The starting design was a 94-residue minibinder against 3-oxoacyl-[acyl-carrier-protein] reductase FabG from Bacillales. Everything said here about binding comes from computed structures and outcomes, with nothing measured.

Target sequence: MKRLTNKIAIVTGASRVNGIGTAICRELAREGADIFFTHWSKYDRMMNYFIEDDSDWSQHLMKEIRSLGVRCESMELDLSQPDAQGKLLDEVHEKLGSPSILVNNATHSRARQIT

Starting binder sequence: MSDDELSEEEQKKLAKALADFLAKAAGNGGKLRFKKGDEEITVDISKVKEAFSFKFDGVLIFNFVYSPTTIVSISIDAETGEVLQALLVEYDED

The predicted pose of the binder on its target:
């Protein structure tokens, strides 16, 4: 019944509560995919908004996704670092297995910066 | 603040359309097939290098970058969440 059963999806850029990255995680999980998402706290933004602990939202999301009947793992990852992709793939392989879907949402402004 | 930001409702519509699109591709062995004249070009969804999205004039656009010369672009109606088209954009050196 679920079309993505046994698929593993990586979703980068799930840094915002109720942002596009978290919405993608939920919908892929509803289709049966195991989810690995990344999040990155911008320290200045958190201090400016007086937001609750960052760990609360990511753990809340993981719990929500797992309640849909799939595995879910995550990591805090600064995608600006040179070896971020390697670290991401290593962690995904260790925690869940071989990914088959990548949604790299953290580069949402790439077209704007290239032009 | 920014006209380029998607509302929570628009984000959900995009995510649902994207998940449906990827699920259909997974059912087809992870391949997307596109017509180029009389030819059929196949793109493997597992080979995505980057992805990005934006909104323009009531349309949500999601792009999968496979190489410097190959992008799959999916256009989604921001109001209904329906896929309007999926395009293969190919830059080649023929």
């Amino acid at each position: 019944m679920k079309r993505l059963t046994n698929k593993i999806a990586i979703v980068t850029g799930a840094s915002r509560v109720n942002g596009i990255g978290t919405a993608i995680c939920r919908e892929l999980a509803r289709e049966g995919a195991d989810i690995f998402f990344t999040h990155w706290s911008k320290y200045d933004r958190m201090m400016n908004y007086f937001i609750e602990d960052d760990s609360d939202w990511s753990q809340h999301l993981m719990k929500e996704i797992r309640s849909l009947g799939v595995r879910c793992e995550s990591m805090e990852l600064d995608l600006s670092q040179p070896d971020a992709q390697g670290k991401l793939l290593d962690e995904v392989h260790e925690k869940l297995g071989s990914p088959s879907i990548l949604v790299n949402n953290a580069t949402h402004s790439r077209a704007r910066q290239i032009t | 603040m920014s006209d380029d930001e998607l509302s929570e409702e628009e984000q959900k519509k995009l995510a649902k359309a994207l998940a449906d699109f990827l699920a259909k591709a997974a059912g087809n062995g992870g391949k997307l097939r596109f017509k180029k004249g009389d030819e059929e070009i196949t793109v493997d969804i597992s080979k995505v290098k980057e992805a990005f999205s934006f909104k323009f004039d009531g349309v949500l656009i999601f792009n999968f970058v496979y190489s410097p010369t190959t992008i799959v672009s999916i256009s989604i109606d921001a109001e209904t969440g329906e896929v309007l088209q999926a395009l293969l954009v190919e830059y080649d050196e023929d």

The binder's first helix lay along the target's Gly19, Ile20, Ala23, Ile24, Glu27 and Leu28. Farther along that helix, binder Asp20 formed a salt bridge with target Arg3. From the binder's strands, Glu50 paired with target Arg110 and Phe62 rested against target Ile24. All mutations below were in the binder.

## Mutant 1

The first mutant combined p.Gln11Lys, p.Ala23Gly and p.Ala51Ile. In the helix, Gln11 had touched target Gly19 and Ile20, and Ala23 target Arg3, Leu4 and Glu31. Ala51, in the third strand, had grazed target Asn104 and Asn105.

The result was a large predicted gain, and all three mutations entered the running best. The binder repositioned, with Lys11 hydrogen-bonding to the backbone of target Asn18 and Gly23 keeping only faint contact. Ile51 met target Val103 and formed backbone hydrogen bonds with target Leu102 and Asn104. Binder Leu6, Leu18 and Leu22 also reached target Ile20, Val103 and Leu4, respectively. Strand pairing, which β-branched isoleucine suits, plausibly helped, though no mutation was isolated.

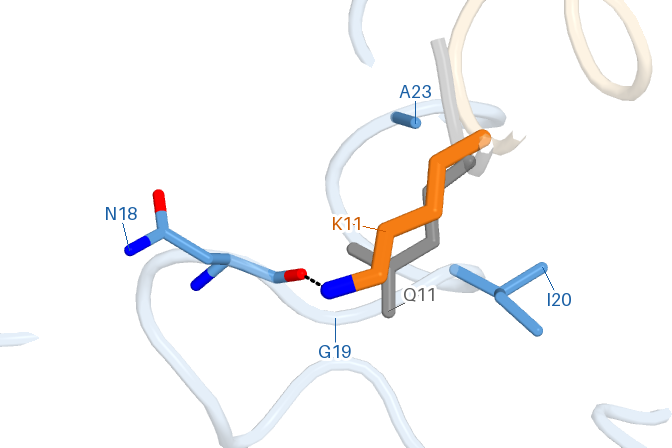
The p.Gln11Lys site beside target Asn18, Gly19 and Ile20, with the old side chain gray, the new one orange and target residues blue. Dashes in these pictures mark polar contacts in a single prediction; some don't hold up in repeat predictions, and the text doesn't count them.

## Mutant 2

Next came p.Lys12Glu and p.Ala19Leu, both in the helix. Lys12 had brushed target Glu27, and Ala19 had sat against it.

This mutant was predicted to bind far more weakly and could not be placed reliably. Glutamate may have repelled target Glu27, or leucine may have crowded a space suited to alanine.

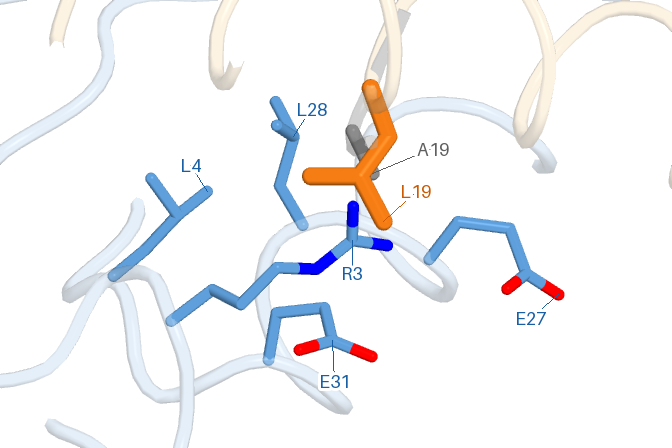
The p.Ala19Leu site with target Glu27, Leu28 and Glu31.

## Mutant 3

The mutations p.Glu50Tyr and p.Phe52Gly flanked binder Ile51. Glu50 now lay against target Leu102 and hydrogen-bonded to target Asn104, which Phe52 also touched.

A large predicted loss followed, leaving the binding position uncertain. The hydrogen bond may have been lost, and flexible glycine could have loosened the pairing strand.

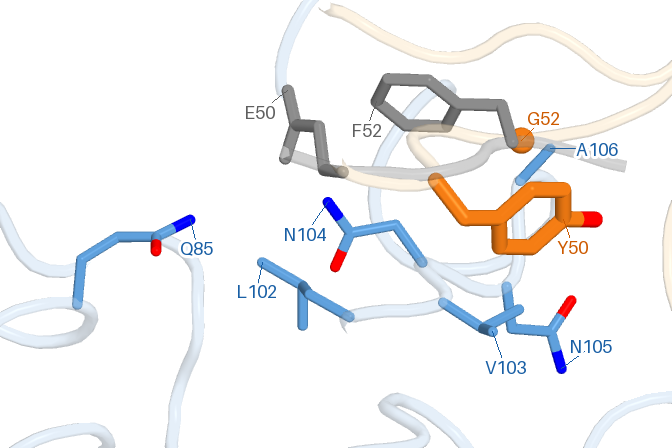
The p.Glu50Tyr and p.Phe52Gly sites, overlaid on the earlier pose, near target Leu102, Val103 and Asn104.

## Mutant 4

Two helix leucines became aromatic in p.Leu14Tyr and p.Leu22Phe. Leu14 had lightly touched target Ile20 and Ile24, while Leu22 had nestled against target Leu4 and Ile101.

Predicted binding was much weaker, with no dependable arrangement of the complex. Rigid rings may have fitted these aliphatic surfaces poorly.

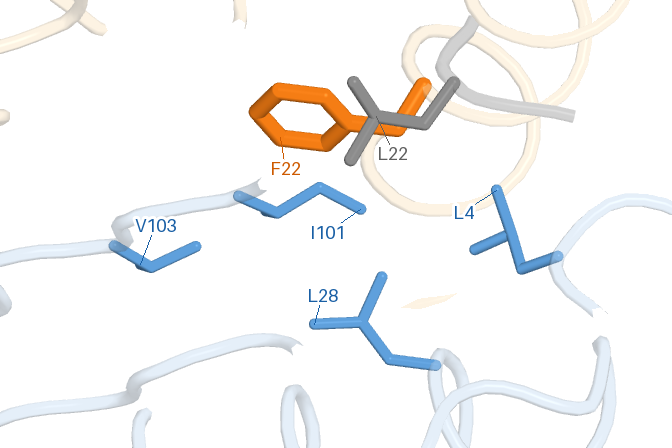
The p.Leu22Phe site among target Leu4, Leu28, Ile101 and Val103.

## Mutant 5

This mutant carried p.Lys12His, p.Glu50Gln and p.Ile51Ser. Lys12 had skimmed target Glu27, Glu50 had contacted target Leu102 and Asn104, and Ile51 had paired with the target's strand, touching its Val103.

The predicted loss was large, and no trustworthy placement emerged. Serine, being small and less suited to strands, may have undermined the pairing, though the other mutations could also have contributed.

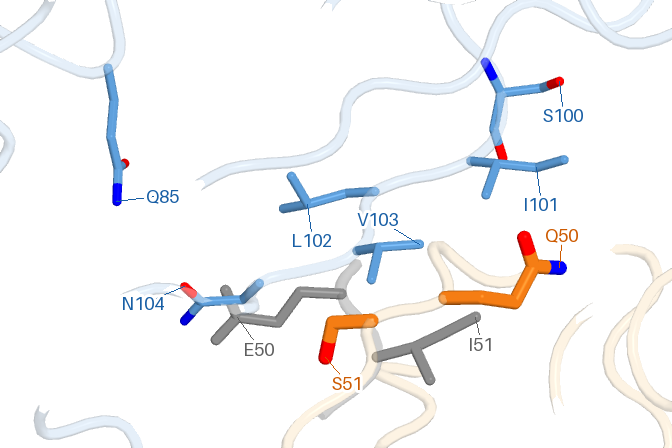
The p.Ile51Ser and p.Glu50Gln sites along target Leu102, Val103 and Asn104.

## Mutant 6

Here p.Lys16Glu and p.Asp20Trp accompanied p.Ile51Asn. Lys16 had lain against target Glu27, Asp20 had bridged to target Arg3, and Ile51 had held the target's strand.

The mutant was predicted to bind far more weakly, and its position was unresolved. Each change offered a possible cause: like charges near target Glu27, a missing salt bridge, or a polar residue that favors strands poorly.

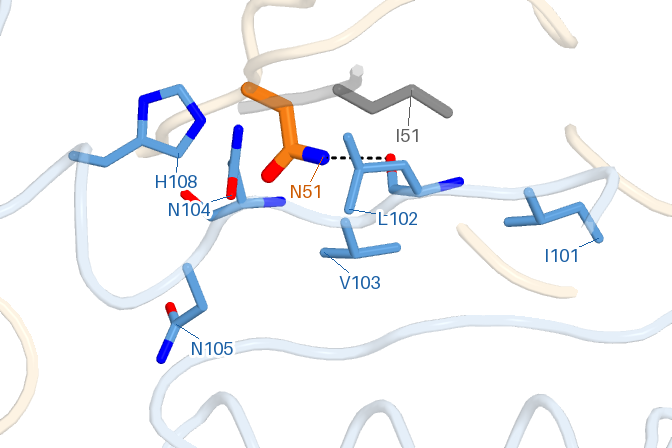
The p.Ile51Asn site beside target Leu102, Val103 and Asn104.

## Mutant 7

The mutations p.Asp4Pro and p.Gly81Gln fell in loops, where neither original residue had consistently touched the target.

They produced a large predicted loss. Neither replacement made lasting contact, so the contacts did not explain it. Introducing proline or removing glycine can restrict a loop's shape, which might have mattered.

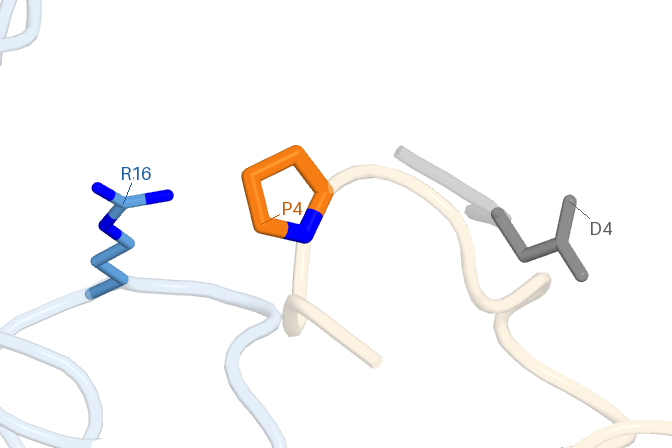
The p.Asp4Pro site near target Arg16, with the old binder overlaid on the new pose.

## Mutant 8

Early in the helix, p.Glu8Leu was paired with p.Lys12Val. Glu8 had rested on target Asn18, and Lys12 had only grazed target Glu27.

This mutant was predicted to bind more tightly and became the running best, carrying both mutations forward. Leu8 still touched target Asn18, while Val12 had no persistent partner. Leucine may have covered that loop residue at a lower cost in shedding water, but the contacts gave little explanation.

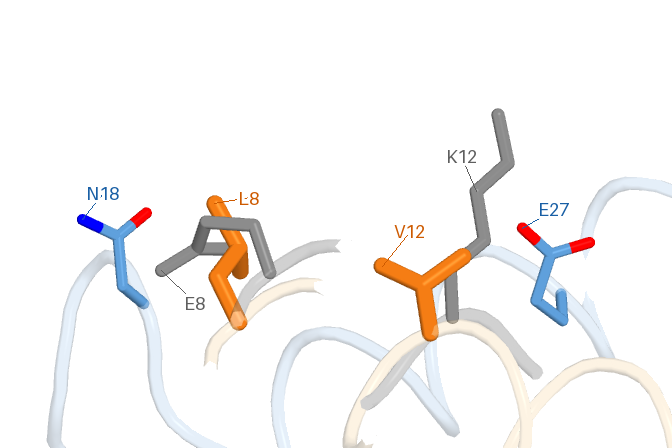
The p.Glu8Leu and p.Lys12Val sites with target Asn18 and Glu27.

## Mutant 9

The helix received p.Lys11Met, p.Ala19Tyr and p.Ala26Gln. Lys11 had hydrogen-bonded to the backbone of target Asn18 and touched target Gly19 and Ile20. Ala19 had met target Glu27, and Ala26 had brushed target Arg3 and Leu4.

A large predicted loss resulted, without a credible docking position. Methionine could not donate lysine's hydrogen bond, and tyrosine may have crowded position 19, as suspected for leucine.

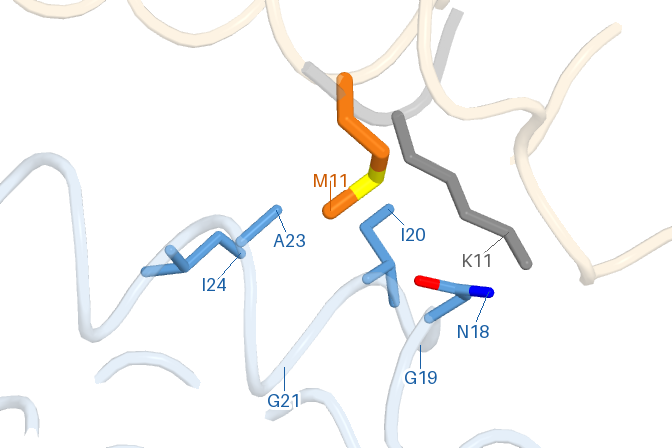
The p.Lys11Met site, overlaid on the earlier pose, beside target Asn18, Gly19 and Ile20.

## Mutant 10

The N-terminal loop took p.Ser2Ile and p.Leu6Phe. Ser2 had lacked a regular partner, whereas Leu6 had leaned on target Ile20.

Binding was predicted to be far weaker. Ile2 reached target Ile20, but Phe6 did not hold that contact, and binder Asp3 lost it too. The loop had apparently traded its existing fit for a poorer one.

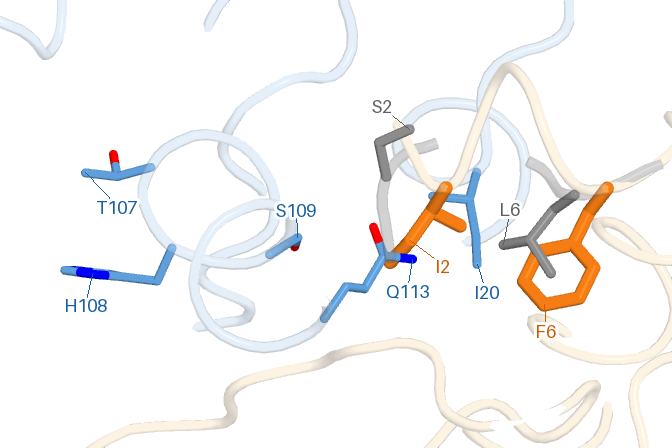
The p.Ser2Ile and p.Leu6Phe sites with target Ile20, His108 and Ser109.

## Mutant 11

This mutant joined p.Asp4Glu, p.Asp20Phe and p.Gly81Gln. Asp4 had lightly touched target Arg16, Asp20 had paired with target Arg3, and Gly81 had made no regular contact.

The outcome was a large predicted loss. The binder moved, Phe20 merely grazed target Arg3, and neither Glu4 nor Gln81 held the target. Losing the salt bridge probably hurt, although positions 4 and 81 had also changed in mutant 7.

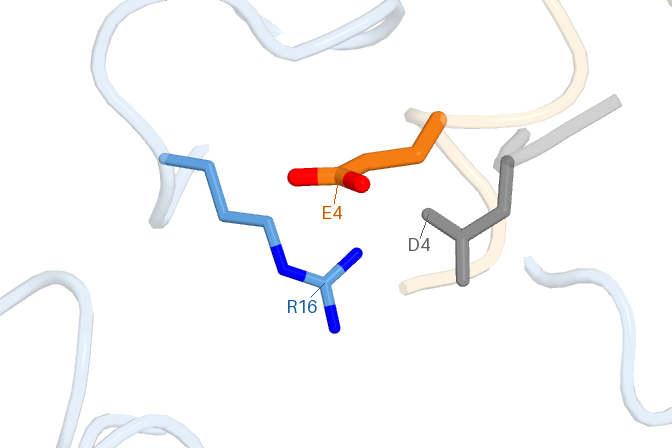
The p.Asp4Glu site near target Arg16.

## Mutant 12

Two conservative helix mutations followed, p.Asp20Glu and p.Leu22Met. Asp20 had bridged to target Arg3, and Leu22 had contacted target Leu4 and Ile101.

The pair was predicted to bind much more weakly. Both replacements kept those interactions, but the binder sat differently. The longer side chains may have disturbed the spacing, suggesting that charge and hydrophobicity alone were insufficient.

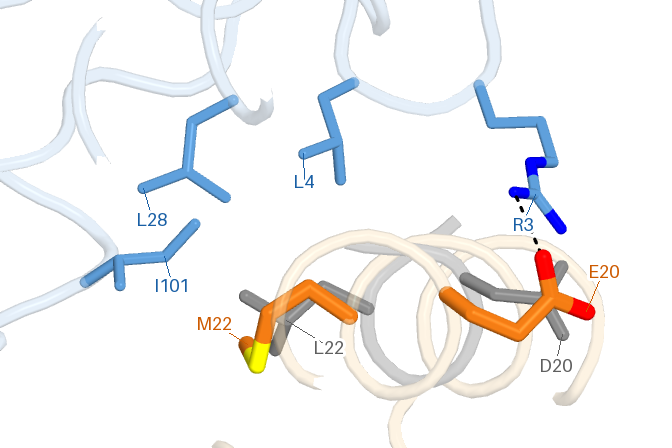
The p.Leu22Met and p.Asp20Glu sites with target Arg3, Leu4 and Ile101.

## Mutant 13

Three acidic residues changed in p.Asp20Asn, p.Glu50Lys and p.Asp94Glu. Asp20 had paired with target Arg3, Glu50 had lain on target Leu102, and terminal Asp94 had no steady partner.

The predicted loss was large. Asn20 made only a hydrogen bond to target Arg3, Lys50 just skimmed target Leu102 and Asn104, and Glu94 stayed free. Weaker charge pairing and looser strand contact were both plausible causes.

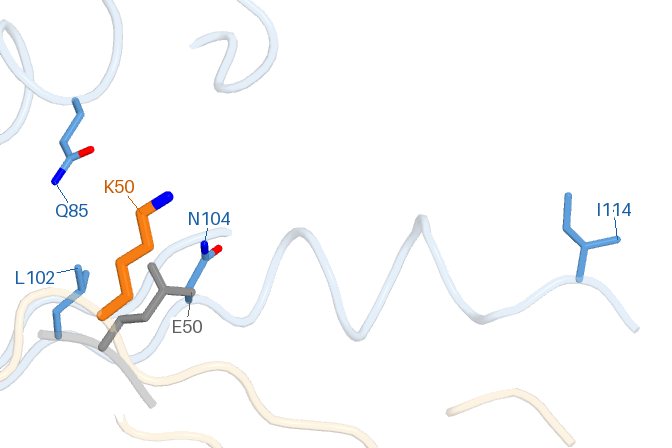
The p.Glu50Lys site near target Gln85, Leu102 and Asn104.

## Mutant 14

The strand mutation p.Phe52Leu came with the loop mutation p.Pro68Met. Phe52 had touched target Asn104, and Pro68 had brushed target Ile114.

Predicted binding became far weaker. Leu52 still met target Asn104, Met68 had no lasting contact, and the binder settled differently. Proline may have been shaping its loop, or leucine may have suited the strand less well.

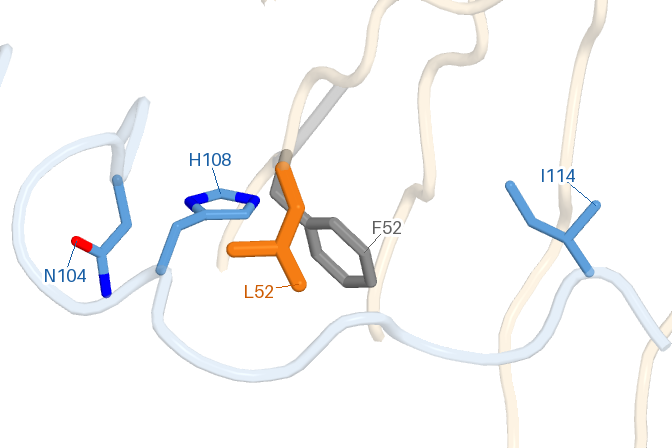
The p.Phe52Leu site with target Asn104, His108 and Ile114.

## Mutant 15

This mutant combined p.Leu6Met in the N-terminal loop with p.Lys24Glu in the helix. Leu6 had rested against target Ile20, and Lys24 had grazed target Arg3.

The pair gave a predicted gain, and both joined the running best. Each replacement kept much the same contact. Flexible methionine may have fitted target Ile20 better, while glutamate could have replaced repulsion from target Arg3 with attraction.

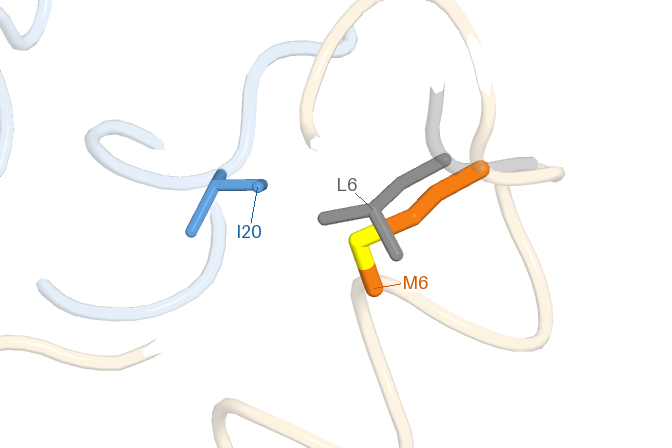
The p.Leu6Met site beside target Ile20.

## Mutant 16

Isomers were exchanged in p.Leu22Ile and p.Ile51Leu. Leu22 had touched target Leu4 and Ile101, while Ile51 had made backbone hydrogen bonds with target Leu102 and Asn104.

The mutant was predicted to bind far more weakly. In a rearranged complex, Ile22 additionally reached target Leu28, but Leu51 lost the strand pairing and binder Glu50 lost its hydrogen bond to target Asn104. Binder Leu14 slid from target Ile24 to Ile20. Branching probably mattered, since isoleucine generally favors strands and leucine helices.

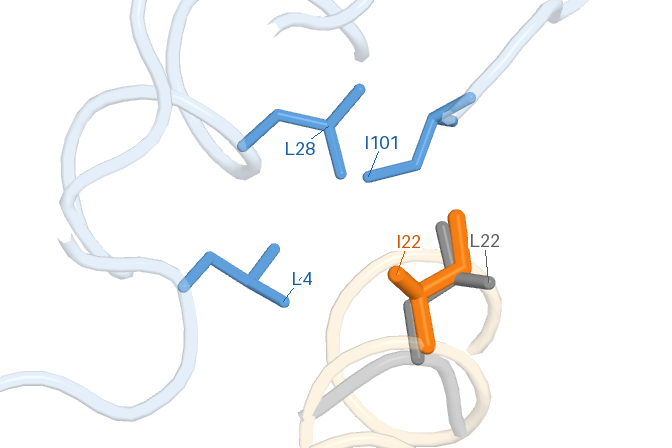
The p.Leu22Ile site among target Leu4, Leu28 and Ile101.

## Mutant 17

The third strand received p.Lys49Thr and p.Phe52Val. Lys49 had brushed target Leu102, and Phe52 had lain against target His108.

Predicted binding was essentially unchanged, and the running best was retained. Thr49 still skimmed target Leu102, while Val52 lightly touched target Asn104 and Gln113. The ring seemed dispensable here, perhaps because both β-branched replacements supported the strand.

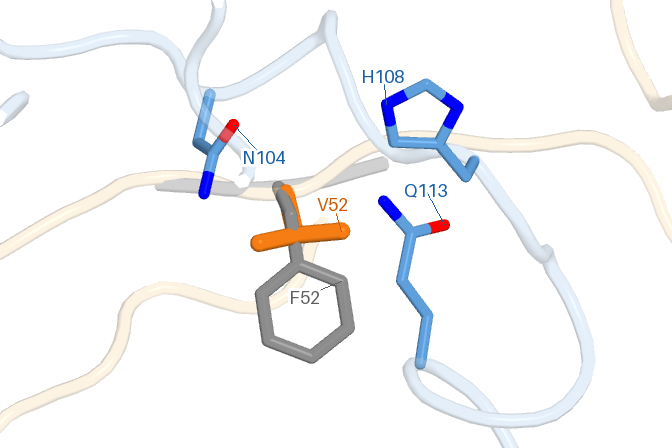
The p.Phe52Val site with target Asn104, His108 and Gln113.

## The final design

The best design overall was mutant 15, predicted to bind far more tightly than the start, with a confidently modelled interface. It carried p.Leu6Met, p.Glu8Leu, p.Gln11Lys, p.Lys12Val, p.Ala23Gly, p.Lys24Glu and p.Ala51Ile.

Final binder sequence: MSDDEMSLEEKVKLAKALADFLGEAAGNGGKLRFKKGDEEITVDISKVKEIFSFKFDGVLIFNFVYSPTTIVSISIDAETGEVLQALLVEYDED

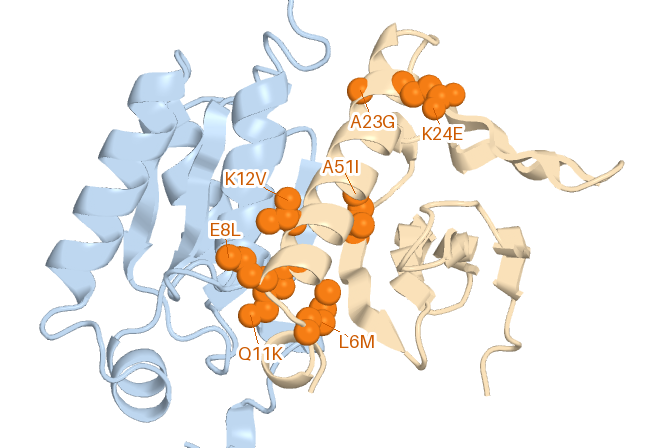
The final complex, with the target pale blue, the binder pale orange and side chains differing from the start as orange spheres.

## What the predictions favor

Because mutations always came in groups, these preferences remained inferences. The predictions favored a binder strand paired with target Leu102 to Asn104, with β-branched isoleucine at binder position 51 and glutamate at 50 hydrogen-bonding to target Asn104. Position 52 accepted phenylalanine or, alongside Thr49, valine.

On the binder's helix, they favored leucines at 14, 18 and 22 against target Ile24, Val103, Leu4 and Ile101, with small alanines at 15 and 19 facing target Glu27. Binder Lys11 supplied a hydrogen bond to the backbone of target Asn18, Lys16 lay beside target Glu27, and short, acidic Asp20 paired with target Arg3. Near the N-terminus, binder Asp3 and Met6 met target Ile20, Asp4 bridged to target Arg16, and Leu8 covered target Asn18.

Large predicted losses argued against aromatics at binder positions 6, 14, 19, 20 and 22, against replacing Asp20, Glu50 or Ile51 even conservatively, and against assuming that loop glycines and prolines were free to change.